Designing an antibody Fv against glutaredoxin

The target is glutaredoxin: MTEQARDTEALIRDQIAKHPVLLYMKGTPQFPQCGFSARAVEALSQIGRPFAYVNILENPDIRATLPKIANWPTFPQLWVNGELIGGSDIMLEMFQNGELKPLVEQYSAAPEA

The starting Fv, numbered sequentially along each chain (H: heavy, L: light, no prefix for target residues), is: VH: QVQLQESGPGLVKPSETLSLTCTVSGFPISDNVWHWVRQAPGKGLEWLGVIAGEGEAIYNTPFTSRLTISVDTSKNQFSLKLSSVTAADTAVYYCARLGAFSKFHWGQGTLVTVSS VL: EIVLTQSPDFQSVTPKEKVTITCRASQSIDRYLHWYQQKPDQSPKLLIKHASTLASGIPSRFSGSGSGTDFTLTINSLEAEDAATYYCQQQYSLPITFGQGTKLEIK

Backbone model:
């Protein structure tokens, strides 16, 4: 093995800083790989604003490292403006209470129509 | 809305196991992460660990050999067992949920005294 | 482990005066520093998140500043109900750690 391992903590902190709305999930938004990730994507997609994602099943180093950074041992995880919002049930609660949409809209512009 | 209530014996003998339960109401325990924090009398706050509702736990390093946090989804409870206690483990123990915007939702706290 | 050191440990203050409490981290924690207020026999209450963002329901006389390693909590025009112990807390990485506390009393 001749390649250096990437600095996973630095990568995660860079992803969180660069992407205003970022979802760490199992699978992809088109093909979620667990029910919690599917619910998270459904809530975000209904808001209609762009978001970035990371499939932690294809990134096992991120899957192992992010819980220690986030103080959150499970997935999915929604990050907005560098702040952990929570997992699928917090996202759903905020969506149902009308809190998630304005938060996402504050940091993610509407797609050009 | 979400309520957390600590329960367990207020007095534990040295060398025995301290056992506490946090009962969660208003929110399913399986869908969140749950913390234990303690505060010795007249001292600051000390984070003990976190558990996900599906059972994954992370413990503060000094406690890894003595501390177990567990979840009982059927009772909507999570619990703490701290083995081999000494007087240094006398504290108010808080259970807490980490909510949106990095806000902890704390239980009332329960004093546990370690004494002969 | 990230150590948080508060200053001062104790302060006795006249009502209506300005209070400043500092917190220094043993390494950079970016903006991931929170301030809590704790009154006797109560659980901690969040005042400021991410160094400078006022928590919901907290009076505007509370403010926070700083990033990296040096952080400040300010109470403008102290009120009697502000007598409490104040803690900084980092949420940059596990383990979560707290400062040792600053006890604030009213003269």
């Amino acid at each position: 093995m001749t390649e250096q391992a990437r600095d996973t903590e630095a990568l995660i902190r860079d992803q969180i800083a660069k992407h205003p709305v970022l979802l760490y999930m199992k699978g992809t938004p088109q093909f979620p790989q667990c029910g919690f990730s599917a619910r998270a994507v459904e809530a975000l997609s209904q808001i209609g604003r762009p978001f970035a994602y990371v499939n932690i099943l294809e990134n096992p180093d991120i899957r192992a490292t992010l819980p220690k950074i986030a103080n959150w041992p499970t997935f999915p995880q929604l990050w907005v403006n560098g702040e952990l919002i929570g997992g699928s049930d917090i996202m759903l609660e905020m969506f149902q209470n009308g809190e998630l949409k304005p938060l996402v809209e504050q940091y993610s512009a509407a797609p050009e129509a | 809305q979400v309520q957390l209530q600590e329960s367990g014996p207020g007095l534990v003998k040295p060398s025995e196991t301290l056992s506490l339960t946090c009962t969660v109401s208003g929110f399913p325990i399986s869908d969140n992460v749950w913390h234990w924090v303690r505060q010795a009398p007249g001292k600051g706050l000390e984070w003990l660990g976190v558990i996900a509702g599906e059972g994954e736990a992370i413990y503060n390093t000094p406690f890894t050999s003595r501390l177990t946090i567990s979840v009982d989804t059927s009772k909507n409870q999570f619990s703490l067992k701290l083995s081999s206690v000494t007087a240094a483990d006398t504290a108010v123990y808080y259970c807490a949920r980490l909510g949106a915007f990095s806000k902890f939702h704390w239980g009332q706290g329960t004093l546990v005294t370690v004494s002969s | 482990e990230i150590v948080l050191t508060q200053s001062p440990d104790f302060q006795s203050v006249t009502p209506k005066e300005k209070v400043t409490i500092t917190c220094r981290a043993s390494q950079s924690i970016d903006r991931y520093l929170h301030w809590y207020q704790q009154k006797p026999d109560q659980s901690p209450k969040l005042l400021i998140k991410h160094a400078s963002t006022l928590a919901s329901g907290i009076p505007s006389r509370f403010s926070g500043s700083g990033s990296g390693t040096d952080f400040t909590l300010t109470i403008n025009s102290l009120e009697a109900e502000d007598a409490a112990t104040y803690y900084c807390q980092q949420q940059y990485s596990l383990p979560i750690t707290f400062g040792q506390g600053t006890k604030l009393e009213i003269k």

All structures here are computed, and the effect of each substitution is inferred from predictions rather than measured.

1. Is H:N32W + H:I58V + H:F101L predicted to bind worse than the starting design, our first parent? H:N32 grazes W72, D89 and I90, H:I58 rests on P67, and H:F101 in CDR-H3 lies against E83, I85, M94 and L103. Yes, the prediction is far worse, and the parent stays. The candidate has no reliable placement on the target. Leucine may underfill the largely hydrophobic patch, or tryptophan may crowd its neighbors, but the three effects cannot be separated.

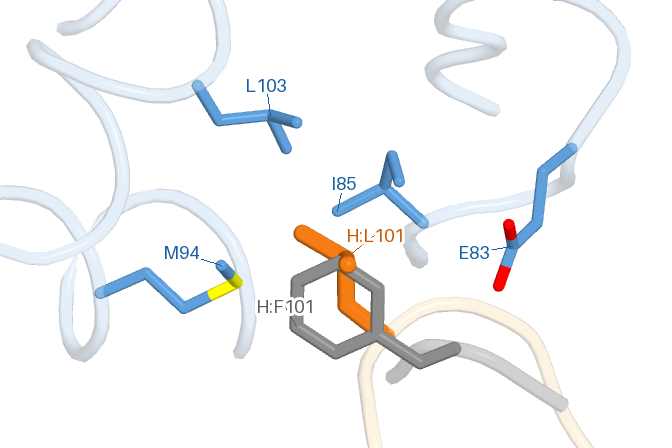
H:F101L is shown with the old side chain in gray, the new one in orange, and target residues E83, I85, M94 and L103 in blue. Throughout, dashed lines are the polar contacts of just the one model drawn; the text goes by what most predictions agree on, which may be fewer bonds.

2. Can you tell whether L:R31N improves predicted affinity? This CDR-L1 arginine donates a hydrogen bond to the backbone of N81. No, predicted affinity drops, so the arginine stays. The binding mode becomes uncertain. Asparagine can also donate hydrogen bonds, but it is shorter and uncharged, and may fail to reach the same partner.

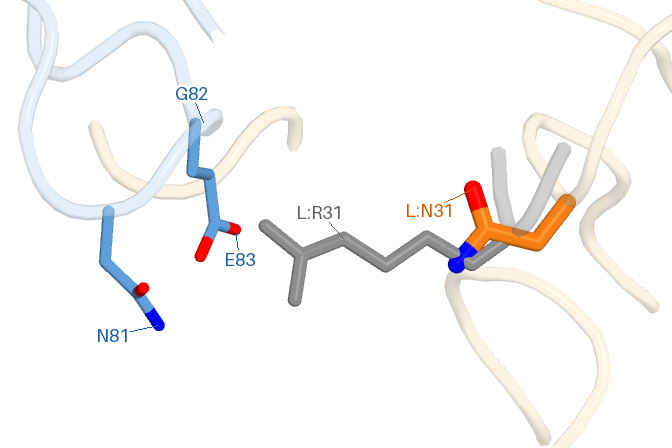
L:R31N is shown beside target residues N81, G82 and E83.

3. Does H:N32R + H:F101V + L:L94Y help or harm modelled binding? H:N32 makes only glancing contacts, H:F101 covers the patch around I85, and L:L94 touches K68 and N71 while forming a backbone hydrogen bond with K68. The set harms it and is dropped. No dependable complex emerges. Shrinking H:F101 is again a suspect, though either accompanying substitution could be responsible.

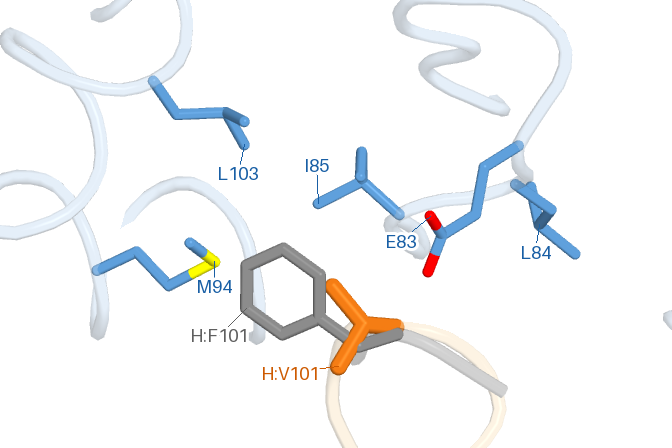
H:F101V is shown with target residues E83, L84, I85, M94 and L103.

4. Is L:L94F alone expected to bind worse than the parent? It replaces the same CDR-L3 leucine, which sits against the target loop at K68 and N71. No, it is predicted to bind better, and it becomes the parent. Phenylalanine keeps the backbone bond and packing with K68 but no longer leans on N71. Elsewhere, H:R97 gains a salt bridge to E93, H:A100 meets M94, and the L:L94F candidate's L:I96 backbone bonds to N71, while H:F101 leaves I85. The larger ring may help by shifting how the whole Fv sits.

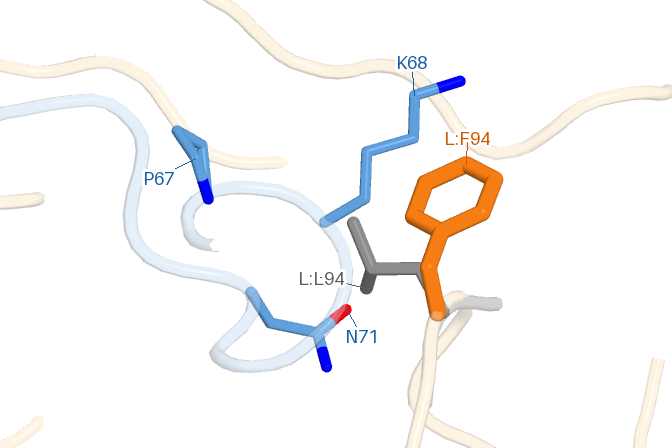
L:L94F is shown near target residues P67, K68 and N71.

5. Would you expect H:E56D + H:A100W + L:H50V to improve affinity? H:E56 brushes P73, H:A100 touches M94, and L:H50 lies against E83. No, computed affinity drops sharply, and the parent is kept. The aspartate contacts P73 and T74, the tryptophan meets W79, E83 and L84, and the valine stays on E83. However, H:F27 loses D89, H:L98 loses W72, and the H:R97 salt bridge breaks. Making room for tryptophan may displace contacts worth more than those it adds.

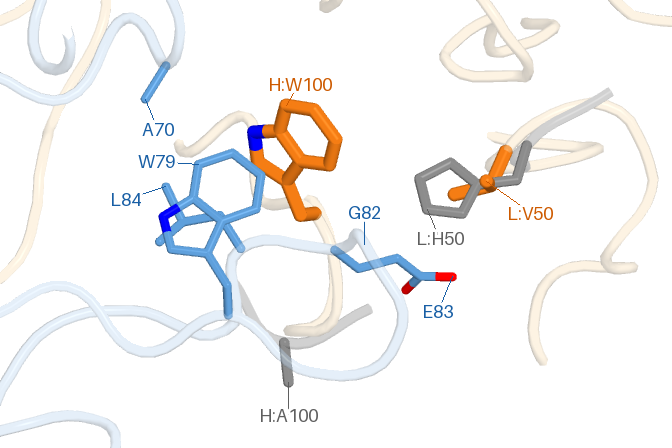
H:A100W and L:H50V are shown near target residues W79, E83 and L84, with the old binder laid onto the new pose.

6. Plainly put, does L:K49H + L:S93E + L:F94K help or harm predicted binding? The framework residue L:K49 forms a salt bridge with E83, L:S93 sits loosely near E9, R13, K68, I69 and N71, and L:F94 holds K68. The set does great harm and is discarded. The candidate cannot be placed with confidence, but charge offers plausible reasons: histidine is usually neutral and a poorer partner for E83, and the new lysine could repel K68.

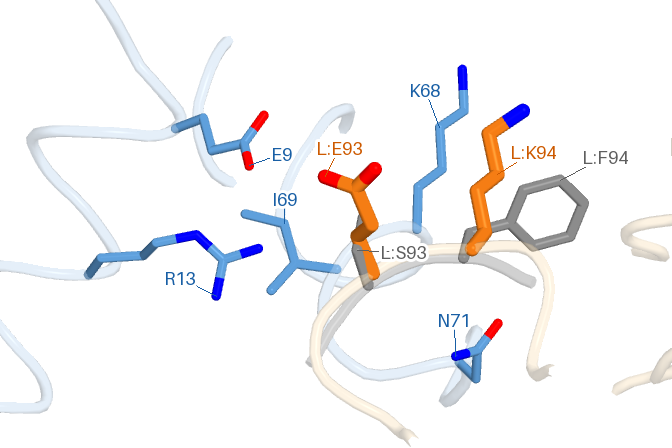
L:S93E and L:F94K are shown with target residues E9, R13, K68, I69 and N71.

7. Is H:D31S + H:R97K + H:S102G a worse predicted binder than the parent? H:D31 contacts D89, H:R97 pairs with E93, and H:S102 skims E83 and L84. Yes, it is much worse, and the parent stands. With no trustworthy structure, the cause stays open. Lysine may not reproduce the geometry of arginine's salt bridge, and glycine may loosen CDR-H3.

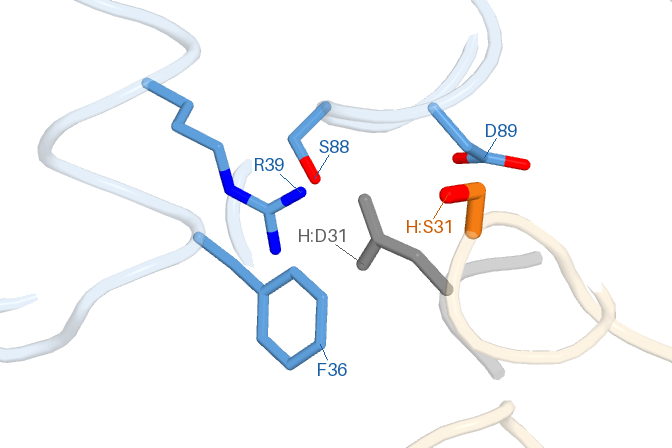
H:D31S is shown beside target residues F36, R39, S88 and D89.

8. Could you say whether H:A52T + H:G99D raises computed affinity? H:A52 in CDR-H2 rests on T74, and H:G99 in CDR-H3 lightly touches I85 and I90. No, computed affinity falls steeply, and neither substitution is kept. The prediction settles on no convincing arrangement. Aspartate beside two isoleucines might be costly to strip of water, and branched threonine might not fit against T74.

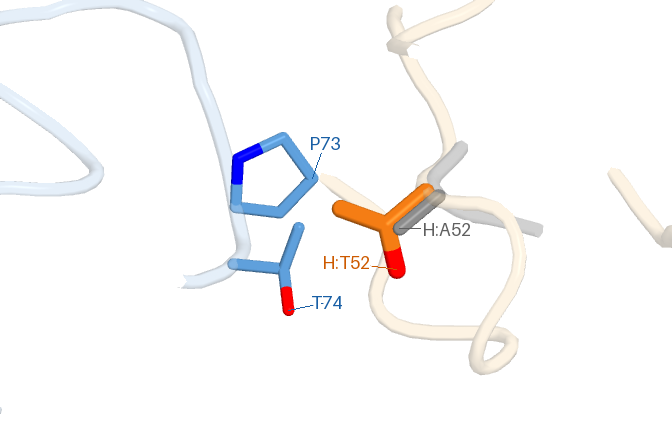
H:A52T is shown near target residues P73 and T74, with the candidate laid onto the earlier design's pose.

9. Does H:D31G + H:L98K + L:Q91Y help or harm binding in the prediction? H:D31 lies against D89, H:L98 against W72, and L:Q91 just reaches A70. It helps, and all three pass into the new parent. H:K98 keeps W72 and bonds to the A70 backbone, L:Y91 touches and hydrogen bonds to E83, and H:G31 only grazes F36 and D89. H:E56 gains T74, while H:A100 and H:F101 trade M94 for I85 and E83 respectively, and L:R31 loses its bond to N81. Removing an acid from beside D89 and adding polar contacts could both contribute, but no substitution is isolated here.

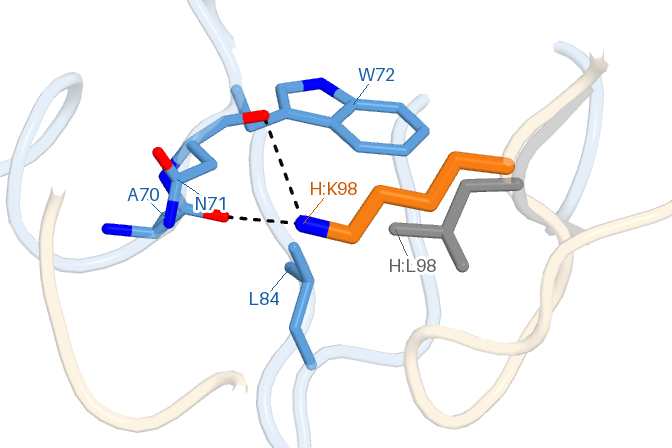
H:L98K is shown with target residues A70, N71, W72 and L84.

10. Is H:V50W + H:A52I + L:Y32F modelled to bind less well than the parent? H:V50 and H:A52 sit against P73 and T74, and L:Y32 touches G82 and bonds to its backbone. Yes, far less well, so the parent remains. No clear binding mode is found. Two larger side chains may crowd the P73 and T74 loop, and phenylalanine lacks the hydroxyl that probably makes the G82 bond.

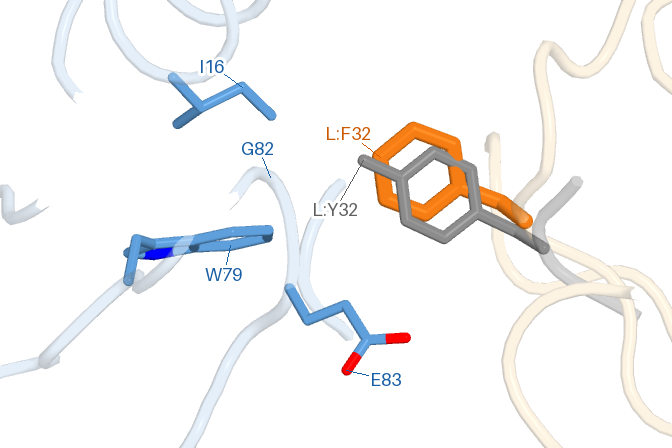
L:Y32F is shown beside target residues I16, W79, G82 and E83.

11. Does H:G31R improve predicted affinity? This CDR-H1 glycine has only faint contact with F36 and the acidic D89. No, predicted affinity drops, and glycine is retained. Arginine does lie against D89 and form a salt bridge, but H:F27 loses E93 and H:E54 loses F36. The new charge pair seems not to repay the disturbance of accommodating a long side chain.

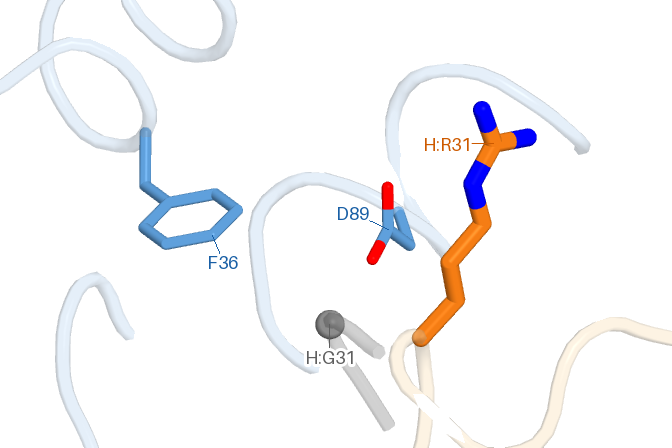
H:G31R is shown with target residues F36 and D89.

12. Is L:S93I + L:F94L a help or a harm to computed binding? L:S93 only skirts the surface around K68 and I69, while L:F94 packs and bonds with K68. It helps, and this candidate becomes the parent. L:I93 settles on K68 and I69, and the restored L:L94 holds K68 and regains N71. H:K98 also touches and bonds to N71, though L:Y91 loses its packing against E83. Since leucine earlier fared worse than phenylalanine, the likely source of the gain is isoleucine's added nonpolar surface, alone or together with its smaller neighbor.

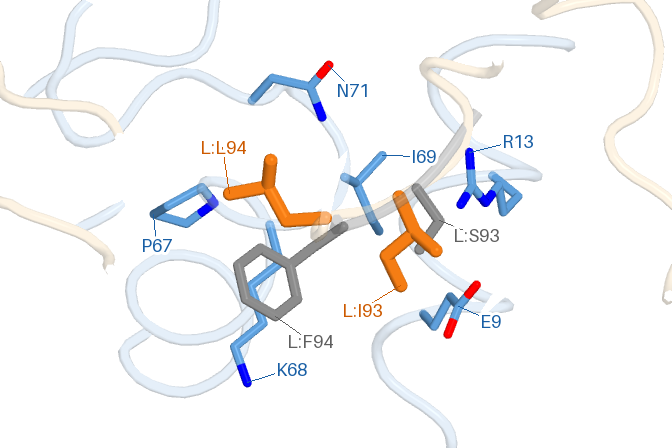
L:S93I and L:F94L are shown near target residues P67, K68, I69 and N71.

13. Is H:K98L + H:F101R + L:I93S predicted to bind worse than the parent? H:K98 bonds to A70 and N71 and rests on W72, H:F101 covers E83, I85 and L103 with a backbone bond to L84, and L:I93 contacts K68 and I69. Yes, it is far worse, and it is set aside. Leucine retains packing but loses both hydrogen bonds, arginine keeps only the backbone bond, and serine makes little contact. H:A100 also leaves I85. Lost hydrophobic packing is a likely cause, and arginine finds no compensating salt bridge with E83.

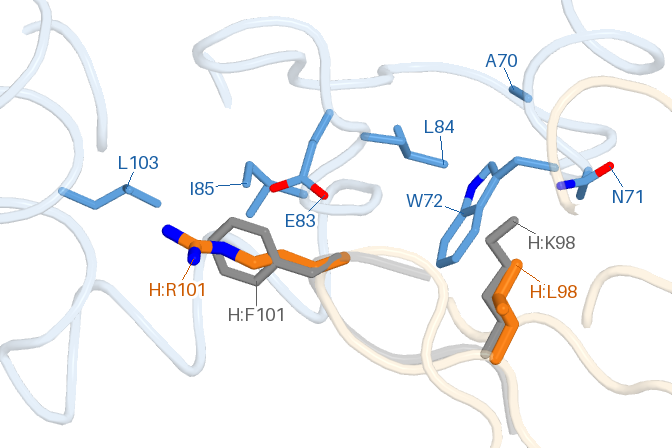
H:K98L and H:F101R are shown with target residues A70, N71, W72, E83, L84, I85 and L103.

14. Can you judge whether H:V33T improves modelled affinity? This CDR-H1 valine nestles against W72 and P73. No, modelled affinity drops, so valine stays. Threonine touches the same residues, and the contacts alone do not explain the loss. The two side chains have similar shapes, which suggests that a hydroxyl suits these nonpolar rings less well than a methyl group.

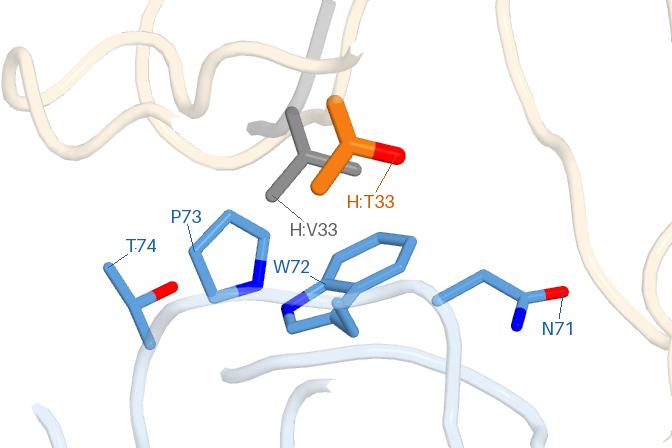
H:V33T is shown beside target residues N71, W72, P73 and T74.

15. Does H:A52G + L:A55E + L:I96L help or harm expected binding? H:A52 touches T74, L:A55 in CDR-L2 has no consistent target contact, and L:I96 rests on N71. It helps, and all three are carried forward. Glycine only brushes P73 and T74, glutamate still has no steady partner, and leucine stays on N71. H:E56 gains P73, while H:E54 loses F36 and H:K98 loses its packing on N71. These small shifts give no clear explanation, although glycine may let CDR-H2 fit more easily around the target loop.

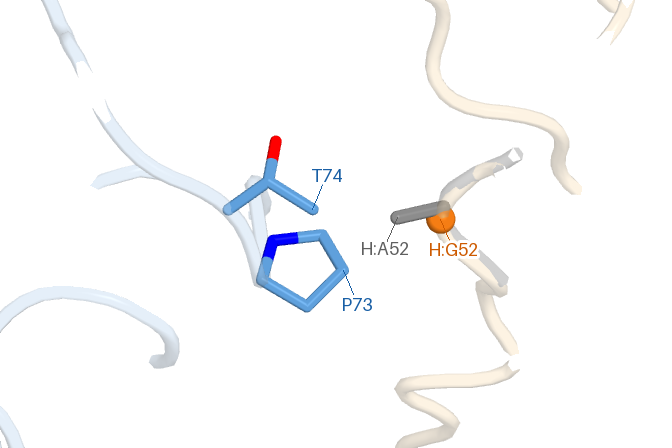
H:A52G is shown with target residues P73 and T74.

16. Is H:V33S + L:Y91N computed to bind worse than the parent? H:V33 lies on W72 and P73, and L:Y91 hydrogen bonds to E83. Yes, it is worse, and the parent is unchanged. Both new residues bond to N71, and serine keeps W72, but their P73 and E83 contacts disappear. H:K98 regains packing on N71, H:F101 reaches M94 and L:R31 bonds to N81, while H:E56 leaves P73 and T74 and H:R97 loses E93. The result fits the earlier cost of a polar replacement for H:V33, though losing the tyrosine may matter too.

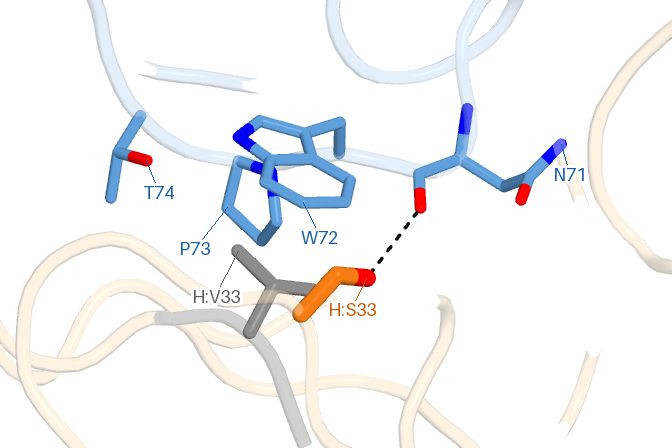
H:V33S is shown near target residues N71, W72, P73 and T74.

17. Would you say that H:K98F improves predicted affinity? The lysine bonds to N71 and the A70 backbone and lies along W72. No, predicted affinity is about steady, and the parent keeps lysine. Phenylalanine gives up both bonds and packs against N71 and W72, while L:I93 loses I69. Aromatic packing apparently makes up for the polar contacts, so this position does not seem to require a positive charge.

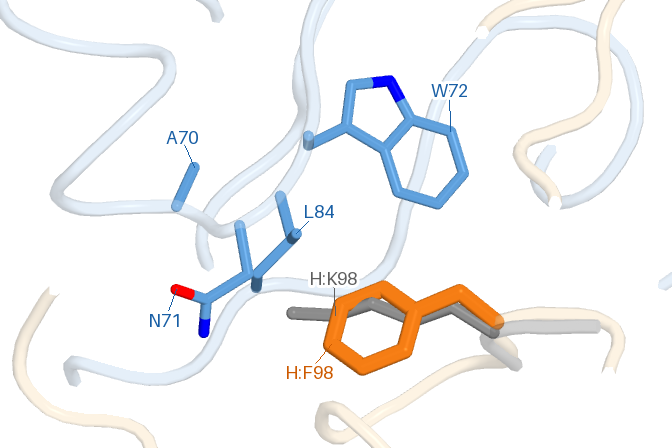
H:K98F is shown with target residues A70, N71, W72 and L84.

The best design overall is candidate 15, which is predicted to bind far better than the start and has a confidently modelled interface. It carries H:D31G + H:A52G + H:L98K + L:A55E + L:Q91Y + L:S93I + L:I96L, with L:L94 back to its original leucine.

Its sequence is: VH: QVQLQESGPGLVKPSETLSLTCTVSGFPISGNVWHWVRQAPGKGLEWLGVIGGEGEAIYNTPFTSRLTISVDTSKNQFSLKLSSVTAADTAVYYCARKGAFSKFHWGQGTLVTVSS VL: EIVLTQSPDFQSVTPKEKVTITCRASQSIDRYLHWYQQKPDQSPKLLIKHASTLESGIPSRFSGSGSGTDFTLTINSLEAEDAATYYCQQYYILPLTFGQGTKLEIK

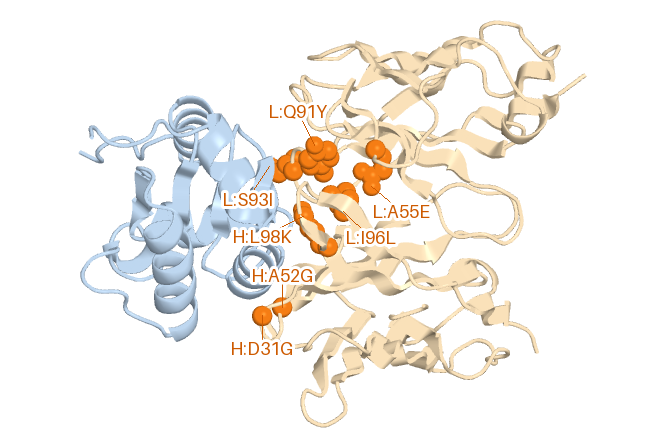
The final complex is shown with the target in pale blue, the binder in pale orange, and side chains that differ from the start as orange spheres.

What does glutaredoxin want from a binder? Along the target loop from P67 to T74, the predictions favor closely fitting nonpolar side chains. The clearest case is H:V33 on W72 and P73, supported by H:V50 and H:I58, while L:I93, L:L94 and L:L96 cover K68, I69 and N71. H:K98 against W72 can be either lysine or phenylalanine. The favored designs keep a small residue facing T74, as H:G52 does, although that evidence comes only from combined substitutions.

Around the strand from E83 to I85, the predictions favor aromatic H:F101 on I85 and L103, with small H:A100 beside it. Every replacement of either fares worse, though always alongside other changes. Polar partners complete the interface: L:Y32 bonds to the G82 backbone, L:H50 and L:Y91 bond to E83, and H:R97 pairs with E93. L:Y92 rests on R13 and bonds to it through its own backbone.

The predictions argue against a polar replacement for H:V33, asparagine in place of L:R31, and arginine in place of H:G31. More tentatively, they disfavor added bulk against P73 and T74 and new charges beside I85. They favor judging a substitution by the whole interface, since a new salt bridge or hydrogen bond can come at the expense of contacts elsewhere.